# Designing a minibinder against Nitratifractor LolA

The target is LolA, the outer membrane lipoprotein carrier protein from Nitratifractor.

Target sequence: MFLKYSLILIALLFTLNAQGITLPAAMEAKFVQKVTNPKKKVIRYEGRLVMDNKSRFKWSYLKPSKKEVCSDGKRVLVVDHDLEQVSTYRMNRGFDLAAALKRAKHYKGRLYTAAYQGRTYTIAVDPKGYIEQIAYRDDMDNVVNIHLYNVHTYAKPMPAGRFRCTYPKSYDVIEG

Starting binder: MITKEEIKEFLKILRKFLASGFFPGFFREYYEALLRQAEREIKNGGSERVRKKLKKLLEEFREEFRDFV

Predicted complex (target, then binder):
Amino acid sequence: MFLKYSLILIALLFTLNAQGITLPAAMEAKFVQKVTNPKKKVIRYEGRLVMDNKSRFKWSYLKPSKKEVCSDGKRVLVVDHDLEQVSTYRMNRGFDLAAALKRAKHYKGRLYTAAYQGRTYTIAVDPKGYIEQIAYRDDMDNVVNIHLYNVHTYAKPMPAGRFRCTYPKSYDVIEG
Amino acid sequence: MITKEEIKEFLKILRKFLASGFFPGFFREYYEALLRQAEREIKNGGSERVRKKLKKLLEEFREEFRDFV
């Protein structure tokens, strides 16, 4: 009698520990993005990411180019500091990592896949279920890999200012 | 000085990269807006401001992606 209940409890605890992707209220990280072509040549980008579970985010590319991508959940602002110009568009035409993570399906071990805007992404998580890597293959057969490190997660929302880009008034506004 | 034909050829290459998903998805709309602006300016005789920015973009693209072309 007790052995049967003990096995059920152990199985239940094991099942509860086999979780999917954990999306915190907010997170920030450093990132490295590598693009590898079929000839194995690599372009490396570095930057910082701040995002929440409400589709607010700021991607700050620092090397080799200086670009920032911010969103309040409705619109996306791209600031190109190299060309001194900005562009804005609606979120439904942009990439929202939080939305992609919410669509992820378990694949194998700590790997997940997400179909988002016509492309399949592979997502790796740490043992606690927080994203640490996202990858995809483009139509030129390049492999794009984004690795997150120095990840900090938060149980409470961040202030809206963390997701805001600033730029000098001298920048040009580009409209499509 | 960069020529109108050089600008057109560069824009074709950049559009191919964008269509492939080479840039992260949130840059796709930005570069498409930039391309549309450049095409309008070339059609209308071109502005010096846009030509200078396209020259800078071309130079940075050649340096950044020299092993990808």

All structures and binding outcomes here come from computation, not measurement.

## 1. Positions 26, 27 and 49

The first variant changes the binder's F to L at position 26, F to H at 27 and R to F at 49. It ranks far below the starting design, which remains the reference, and has no reliable pose.

In the reference, F26 and F27 on binder helix 2 cover target strand residues including Y61 and V69, while R49 on helix 3 pairs with target D172. A polar histidine on that greasy surface or the missing charge could be responsible.

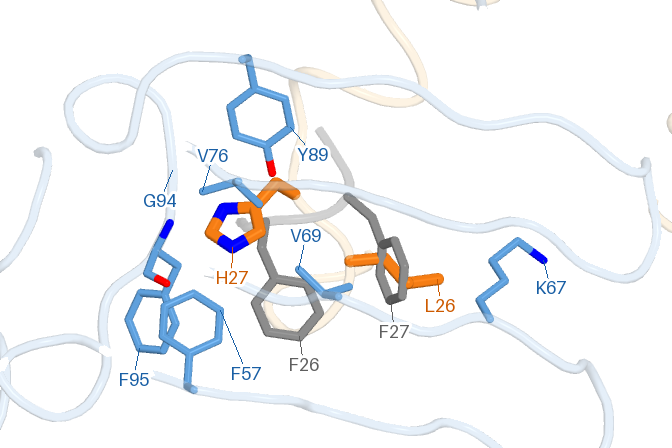
F to L at 26 and F to H at 27 are overlaid on the earlier pose near target K67, V69 and F95, with old side chains gray, new ones orange and target residues blue. Dashes in these pictures mark polar contacts in a single prediction; the description keeps to bonds found in a majority of the models.

## 2. Positions 19, 60 and 67

This variant replaces A with G at 19, E with S at 60 and D with E at 67. It ranks about level with the reference, which stays.

Position 19 only grazes the target either way. S60 removes a negative charge near target D82, while E67 loses the backbone hydrogen bond D67 makes to target N37. These effects may cancel, or each may be small.

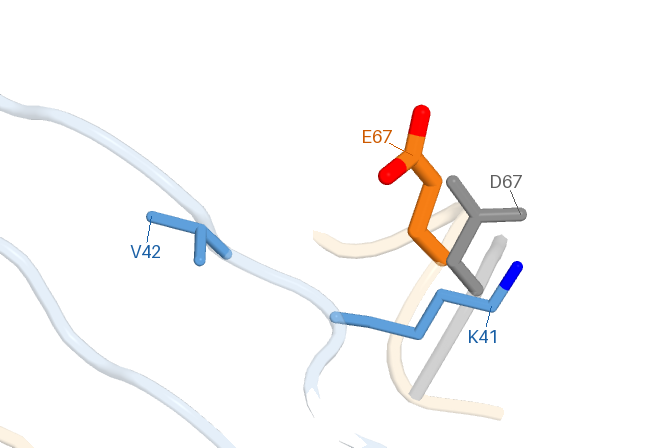
D to E at 67 is shown beside target K41 and V42.

## 3. Positions 26, 27 and 33

The replacements are F to L at 26, F to M at 27 and A to K at 33. Predicted binding is stronger, and this variant becomes the reference.

L26 and M27 still cover target Y61 and V69, so neither position appears to need a ring. K33 reaches beyond alanine's contact with target I174, hydrogen-bonding to target S87 and the T88 backbone. Those bonds plausibly help, though their effect is not isolated. L26 alone evidently does not explain variant 1.

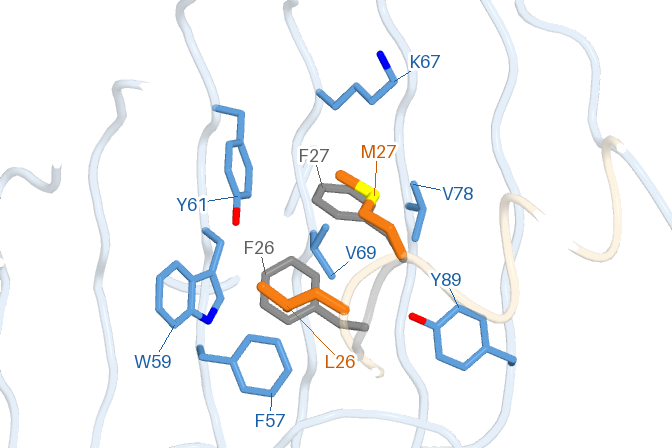
F to L at 26 and F to M at 27 are shown with target W59, Y61 and V69.

## 4. Positions 17, 49 and 53

With F to I at 17, R to K at 49 and K to R at 53, the variant scores below the reference.

Both basic residues keep their salt bridges to target D172. On binder helix 1, however, I17 loses phenylalanine's contact with target M140, and S20 loses its backbone bond to target D139. The cost may lie there, since the charges are preserved.

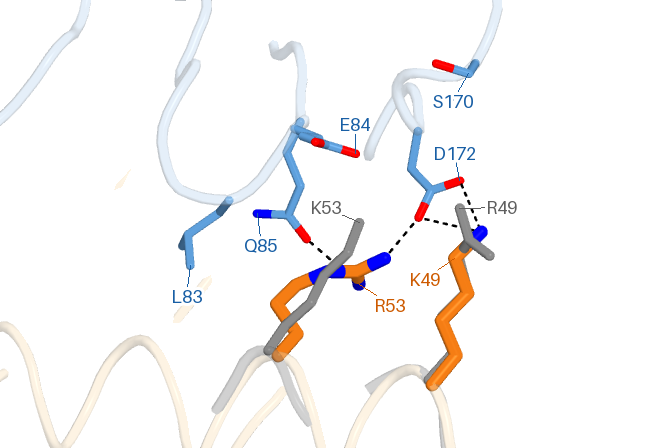
K to R at 53 and R to K at 49 are shown near target Q85 and D172.

## 5. Positions 26 and 36

Changing L to M at 26 and R to M at 36 gives weaker predicted binding.

M26 trades target V69 for F95 and keeps its backbone bond to target Y89. M36 rests against target G176 but cannot donate the hydrogen bond that arginine gives that residue's backbone. Either difference could matter.

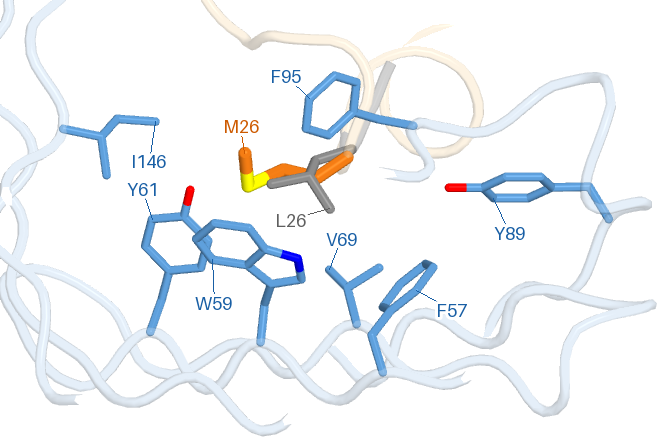
L to M at 26 is shown among target W59, Y61, V69 and F95.

## 6. Positions 17, 20 and 67

Here the replacements are F to D at 17, S to A at 20 and D to N at 67. The variant ranks lower.

D17 offers no nonpolar surface for target M140, and A20 bonds through its backbone to target N142 instead of D139. N67 loses the bond to target N37. A new salt bridge from binder E60 to target K67 apparently does not compensate.

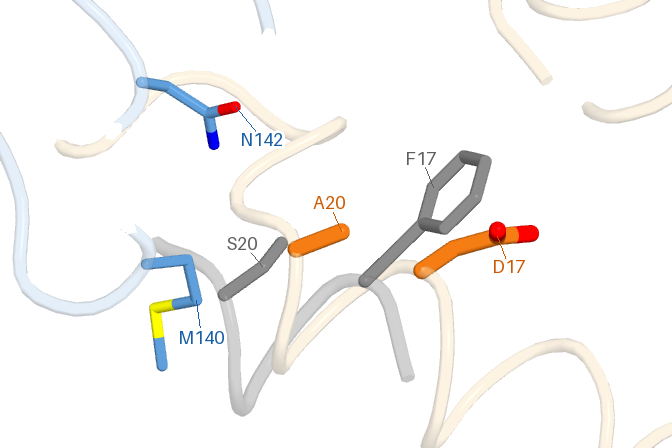
S to A at 20 and F to D at 17 appear near target M140 and N142, with the old binder overlaid on the new pose.

## 7. Positions 20, 29 and 34

S to W at 20, E to P at 29 and L to T at 34 yield a variant predicted to bind worse.

Despite its size, W20 only brushes target M140 and N142. P29 gives up glutamate's salt bridge to target R93 and may strain helix 2, since proline lacks a backbone hydrogen-bond donor. T34 gains a hydrogen bond to target Q85, seemingly too little in return.

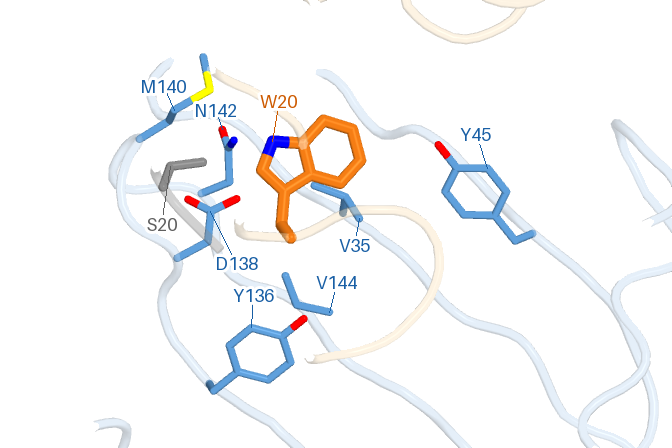
S to W at 20 appears near target M140 and N142, with the old binder overlaid on the new pose.

## 8. Positions 49, 53 and 67

This variant carries R to Q at 49, K to H at 53 and D to E at 67. It scores far below the reference, and its placement is uncertain.

Glutamine and mostly neutral histidine remove the positive charges facing target D172. Since E67 is tolerated in variant 2, that loss is the likelier cause.

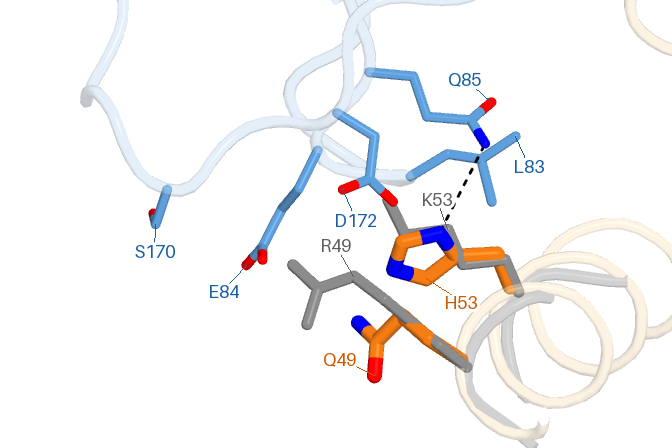
K to H at 53 and R to Q at 49 are shown near target Q85 and D172.

## 9. Positions 30, 65 and 68

After Y to K at 30, F to P at 65 and F to L at 68, predicted binding is much weaker, with no dependable pose.

The reference's Y30 lies against target V78 and hydrogen-bonds to target D80 and Q85, a combination lysine is unlikely to reproduce. F65 and F68, in the binder's tail, both cover target I43. Removing these rings together leaves their separate importance unclear.

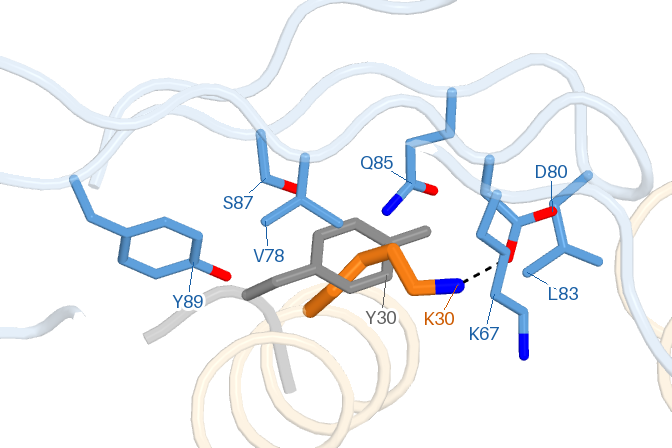
Y to K at 30 is shown with target V78, D80 and Q85.

## 10. Positions 34 and 65

The binder takes L to R at 34 and F to Y at 65. It ranks far worse and cannot be placed with confidence.

In the reference, L34 hardly meets the target and F65 rests on target I43. These contacts do not explain so large a drop, though added polarity might disturb the binder's own packing.

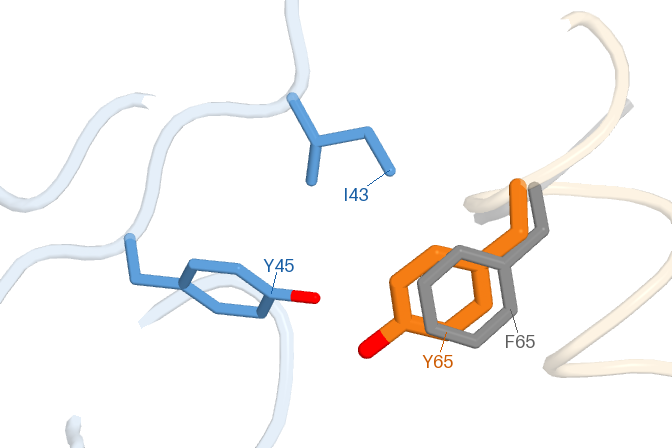
F to Y at 65 is overlaid on the earlier pose beside target I43 and Y45.

## 11. Positions 25, 27 and 30

G to D at 25, M to Y at 27 and Y to S at 30 put this variant far below the reference.

The binder shifts. D25 pairs with target R119 but approaches the like-charged target D138, and Y27 exchanges target V69 for Y45. S30 bonds to target S87 and Y89 but loses V78, D80 and Q85, probably because serine is too short to span them.

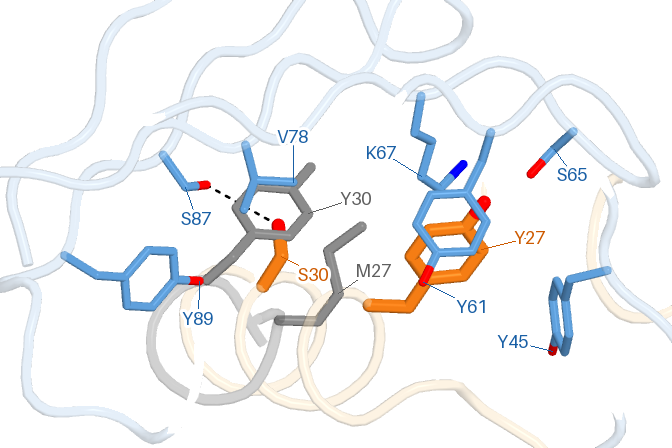
Y to S at 30 and M to Y at 27 are shown with target Y45, Y61, V78 and S87.

## 12. Positions 29, 30 and 60

With E to K at 29, Y to L at 30 and E to A at 60, the design is predicted to bind far worse. No trustworthy pose emerges.

K29 would put a positive charge by target R93, and L30 lacks a hydroxyl for target D80 and Q85. Both are more suspect than A60, given that variant 2 tolerates losing E60.

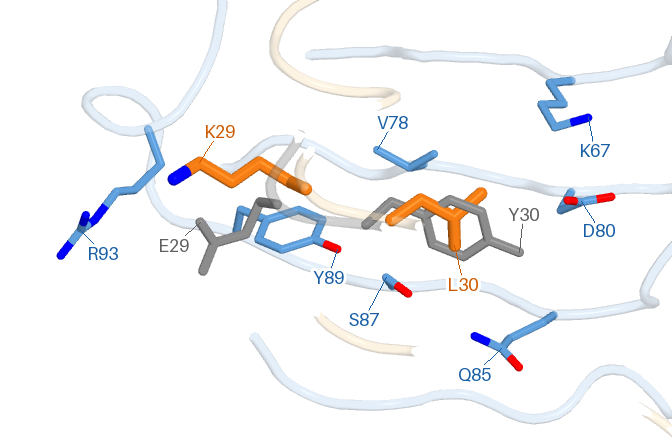
Y to L at 30 and E to K at 29 are shown near target D80, Q85 and R93.

## 13. Positions 22, 27 and 33

The replacements are F to L at 22, M to I at 27 and K to Y at 33. The result ranks much lower.

L22, in the loop before helix 2, adds a backbone bond to target Y45. Branched I27 misses target V69, however, and Y33 loses lysine's bonds to target S87 and T88. Long, flexible side chains may suit these two helix positions better.

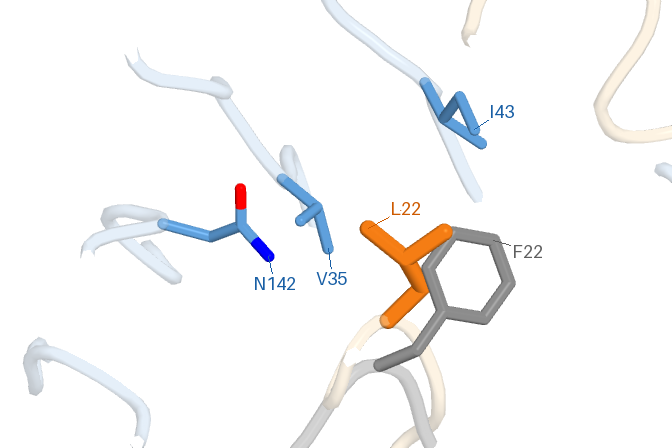
F to L at 22 appears with target V35 and I43, with the old binder overlaid on the new pose.

## 14. Positions 26, 29 and 68

Predicted binding is weaker for L to V at 26, E to V at 29 and F to N at 68.

The binder moves. The shorter V26 loses target W59, Y61 and the backbone bond to Y89, while V29 cannot pair with target R93. N68 leaves most of phenylalanine's contacts, including target V35 and N37. The cost may be shared.

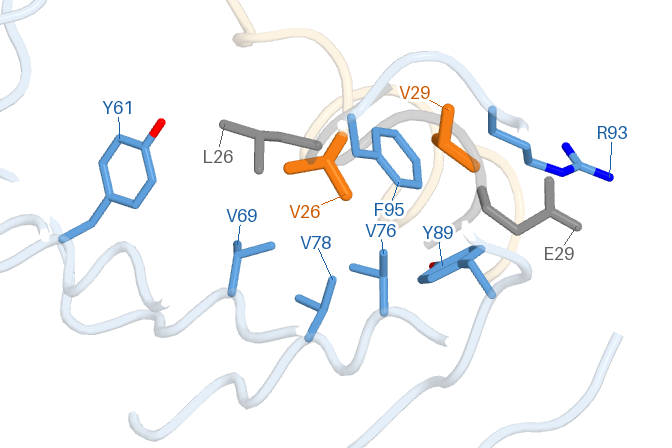
L to V at 26 and E to V at 29 are shown with target V69, Y89, R93 and F95.

## 15. Positions 31 and 53

A variant with Y to L at 31 and K to F at 53 scores far below the reference, without a credible pose.

Y31 only skims target K67, whereas K53 bonds to target Q85 and pairs with D172. Phenylalanine can do neither. As in variant 8, charge at 53 looks important, although Y31 could also support the fold.

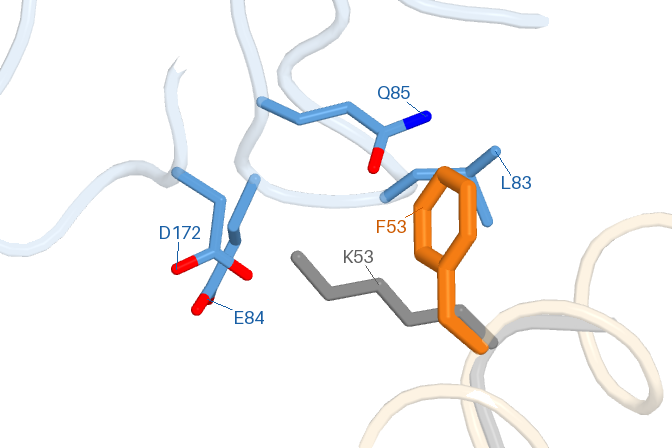
K to F at 53 is overlaid on the earlier pose near target Q85 and D172.

## 16. Positions 22, 33 and 68

This variant introduces F to S at 22, K to R at 33 and F to T at 68. It ranks higher and becomes the reference.

R33 keeps lysine's hydrogen bonds and adds one to the target I174 backbone, as suits arginine's broad donor group. S22 meets target I43 and bonds through its backbone to Y45, while binder S20 and G21 bond to target N142. T68 retains only target I43.

Helix 1 loses target M140 and D139, so those contacts, suspected in variants 4 and 6, appear dispensable here. The Y45 bond also occurs in variant 13, making R33 a plausible but unproven source of the gain.

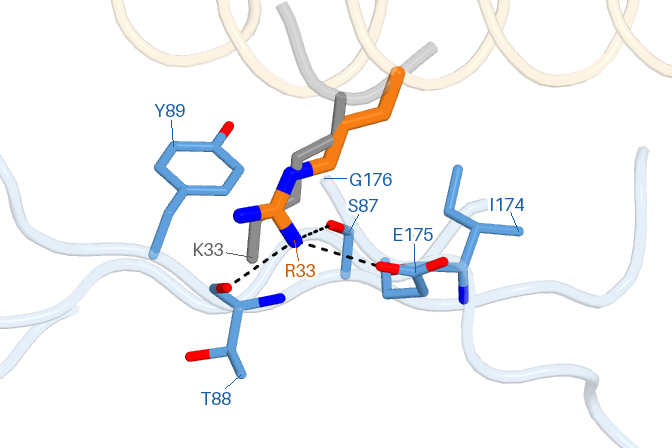
K to R at 33 is shown with target S87, T88 and I174.

## 17. Positions 67 and 68

The replacements are D to E at 67 and T to F at 68. The variant is predicted to bind better and is kept.

The longer E67 hydrogen-bonds to target N37 and lies against K41, where D67 makes only glancing contact. Restored F68 meets target I43 as threonine does, perhaps covering more of it. E67 makes no such bond in variant 2, so its value may depend on the surrounding design.

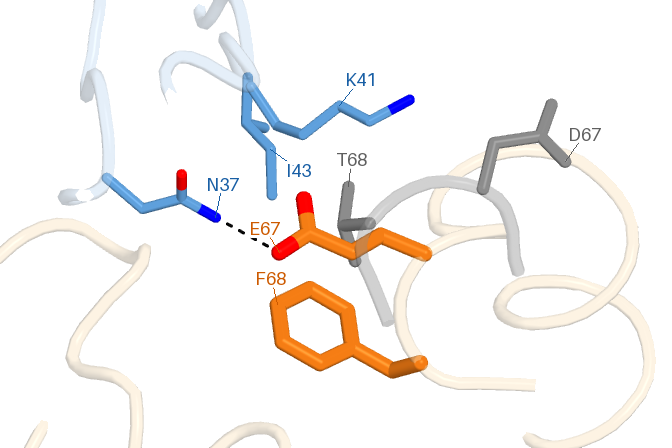
T to F at 68 and D to E at 67 appear with target N37, K41 and I43, with the old binder overlaid on the new pose.

## The resulting design

Variant 17 is the best overall and ranks far above the start, with a confidently modelled interface. It carries S22, L26, M27, R33 and E67, with F68 restored.

Final sequence: MITKEEIKEFLKILRKFLASGSFPGLMREYYERLLRQAEREIKNGGSERVRKKLKKLLEEFREEFREFV

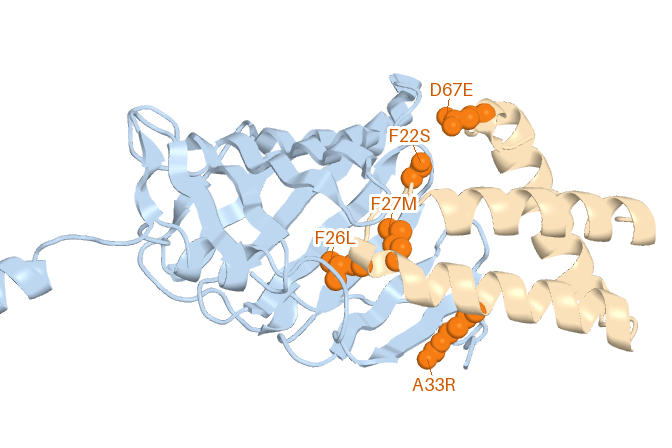
The final complex shows the target in pale blue and the binder in pale orange, with side chains that differ from the start as orange spheres.

## What the predictions favor

Because replacements come in groups, these preferences are inferences. Binder helix 2 appears to carry the interface. The predictions favor leucine at 26 and methionine at 27 over the nonpolar surface around target V69, and tyrosine at 30 to cover target V78 while bonding to D80 and Q85. Position 33 suits a long donor, lysine or arginine, for target S87 and the nearby backbone.

On helix 3, they favor R49 and K53 facing target D172. At the edges, they accept serine at 22 and favor E67 by target N37, with F65 and F68 on target I43.

The changes to avoid are replacing Y30, removing the charge at 49 or 53, and putting valine at 26 or isoleucine at 27. Every variant that alters E29 or L34 also ranks lower, so both are safest left alone.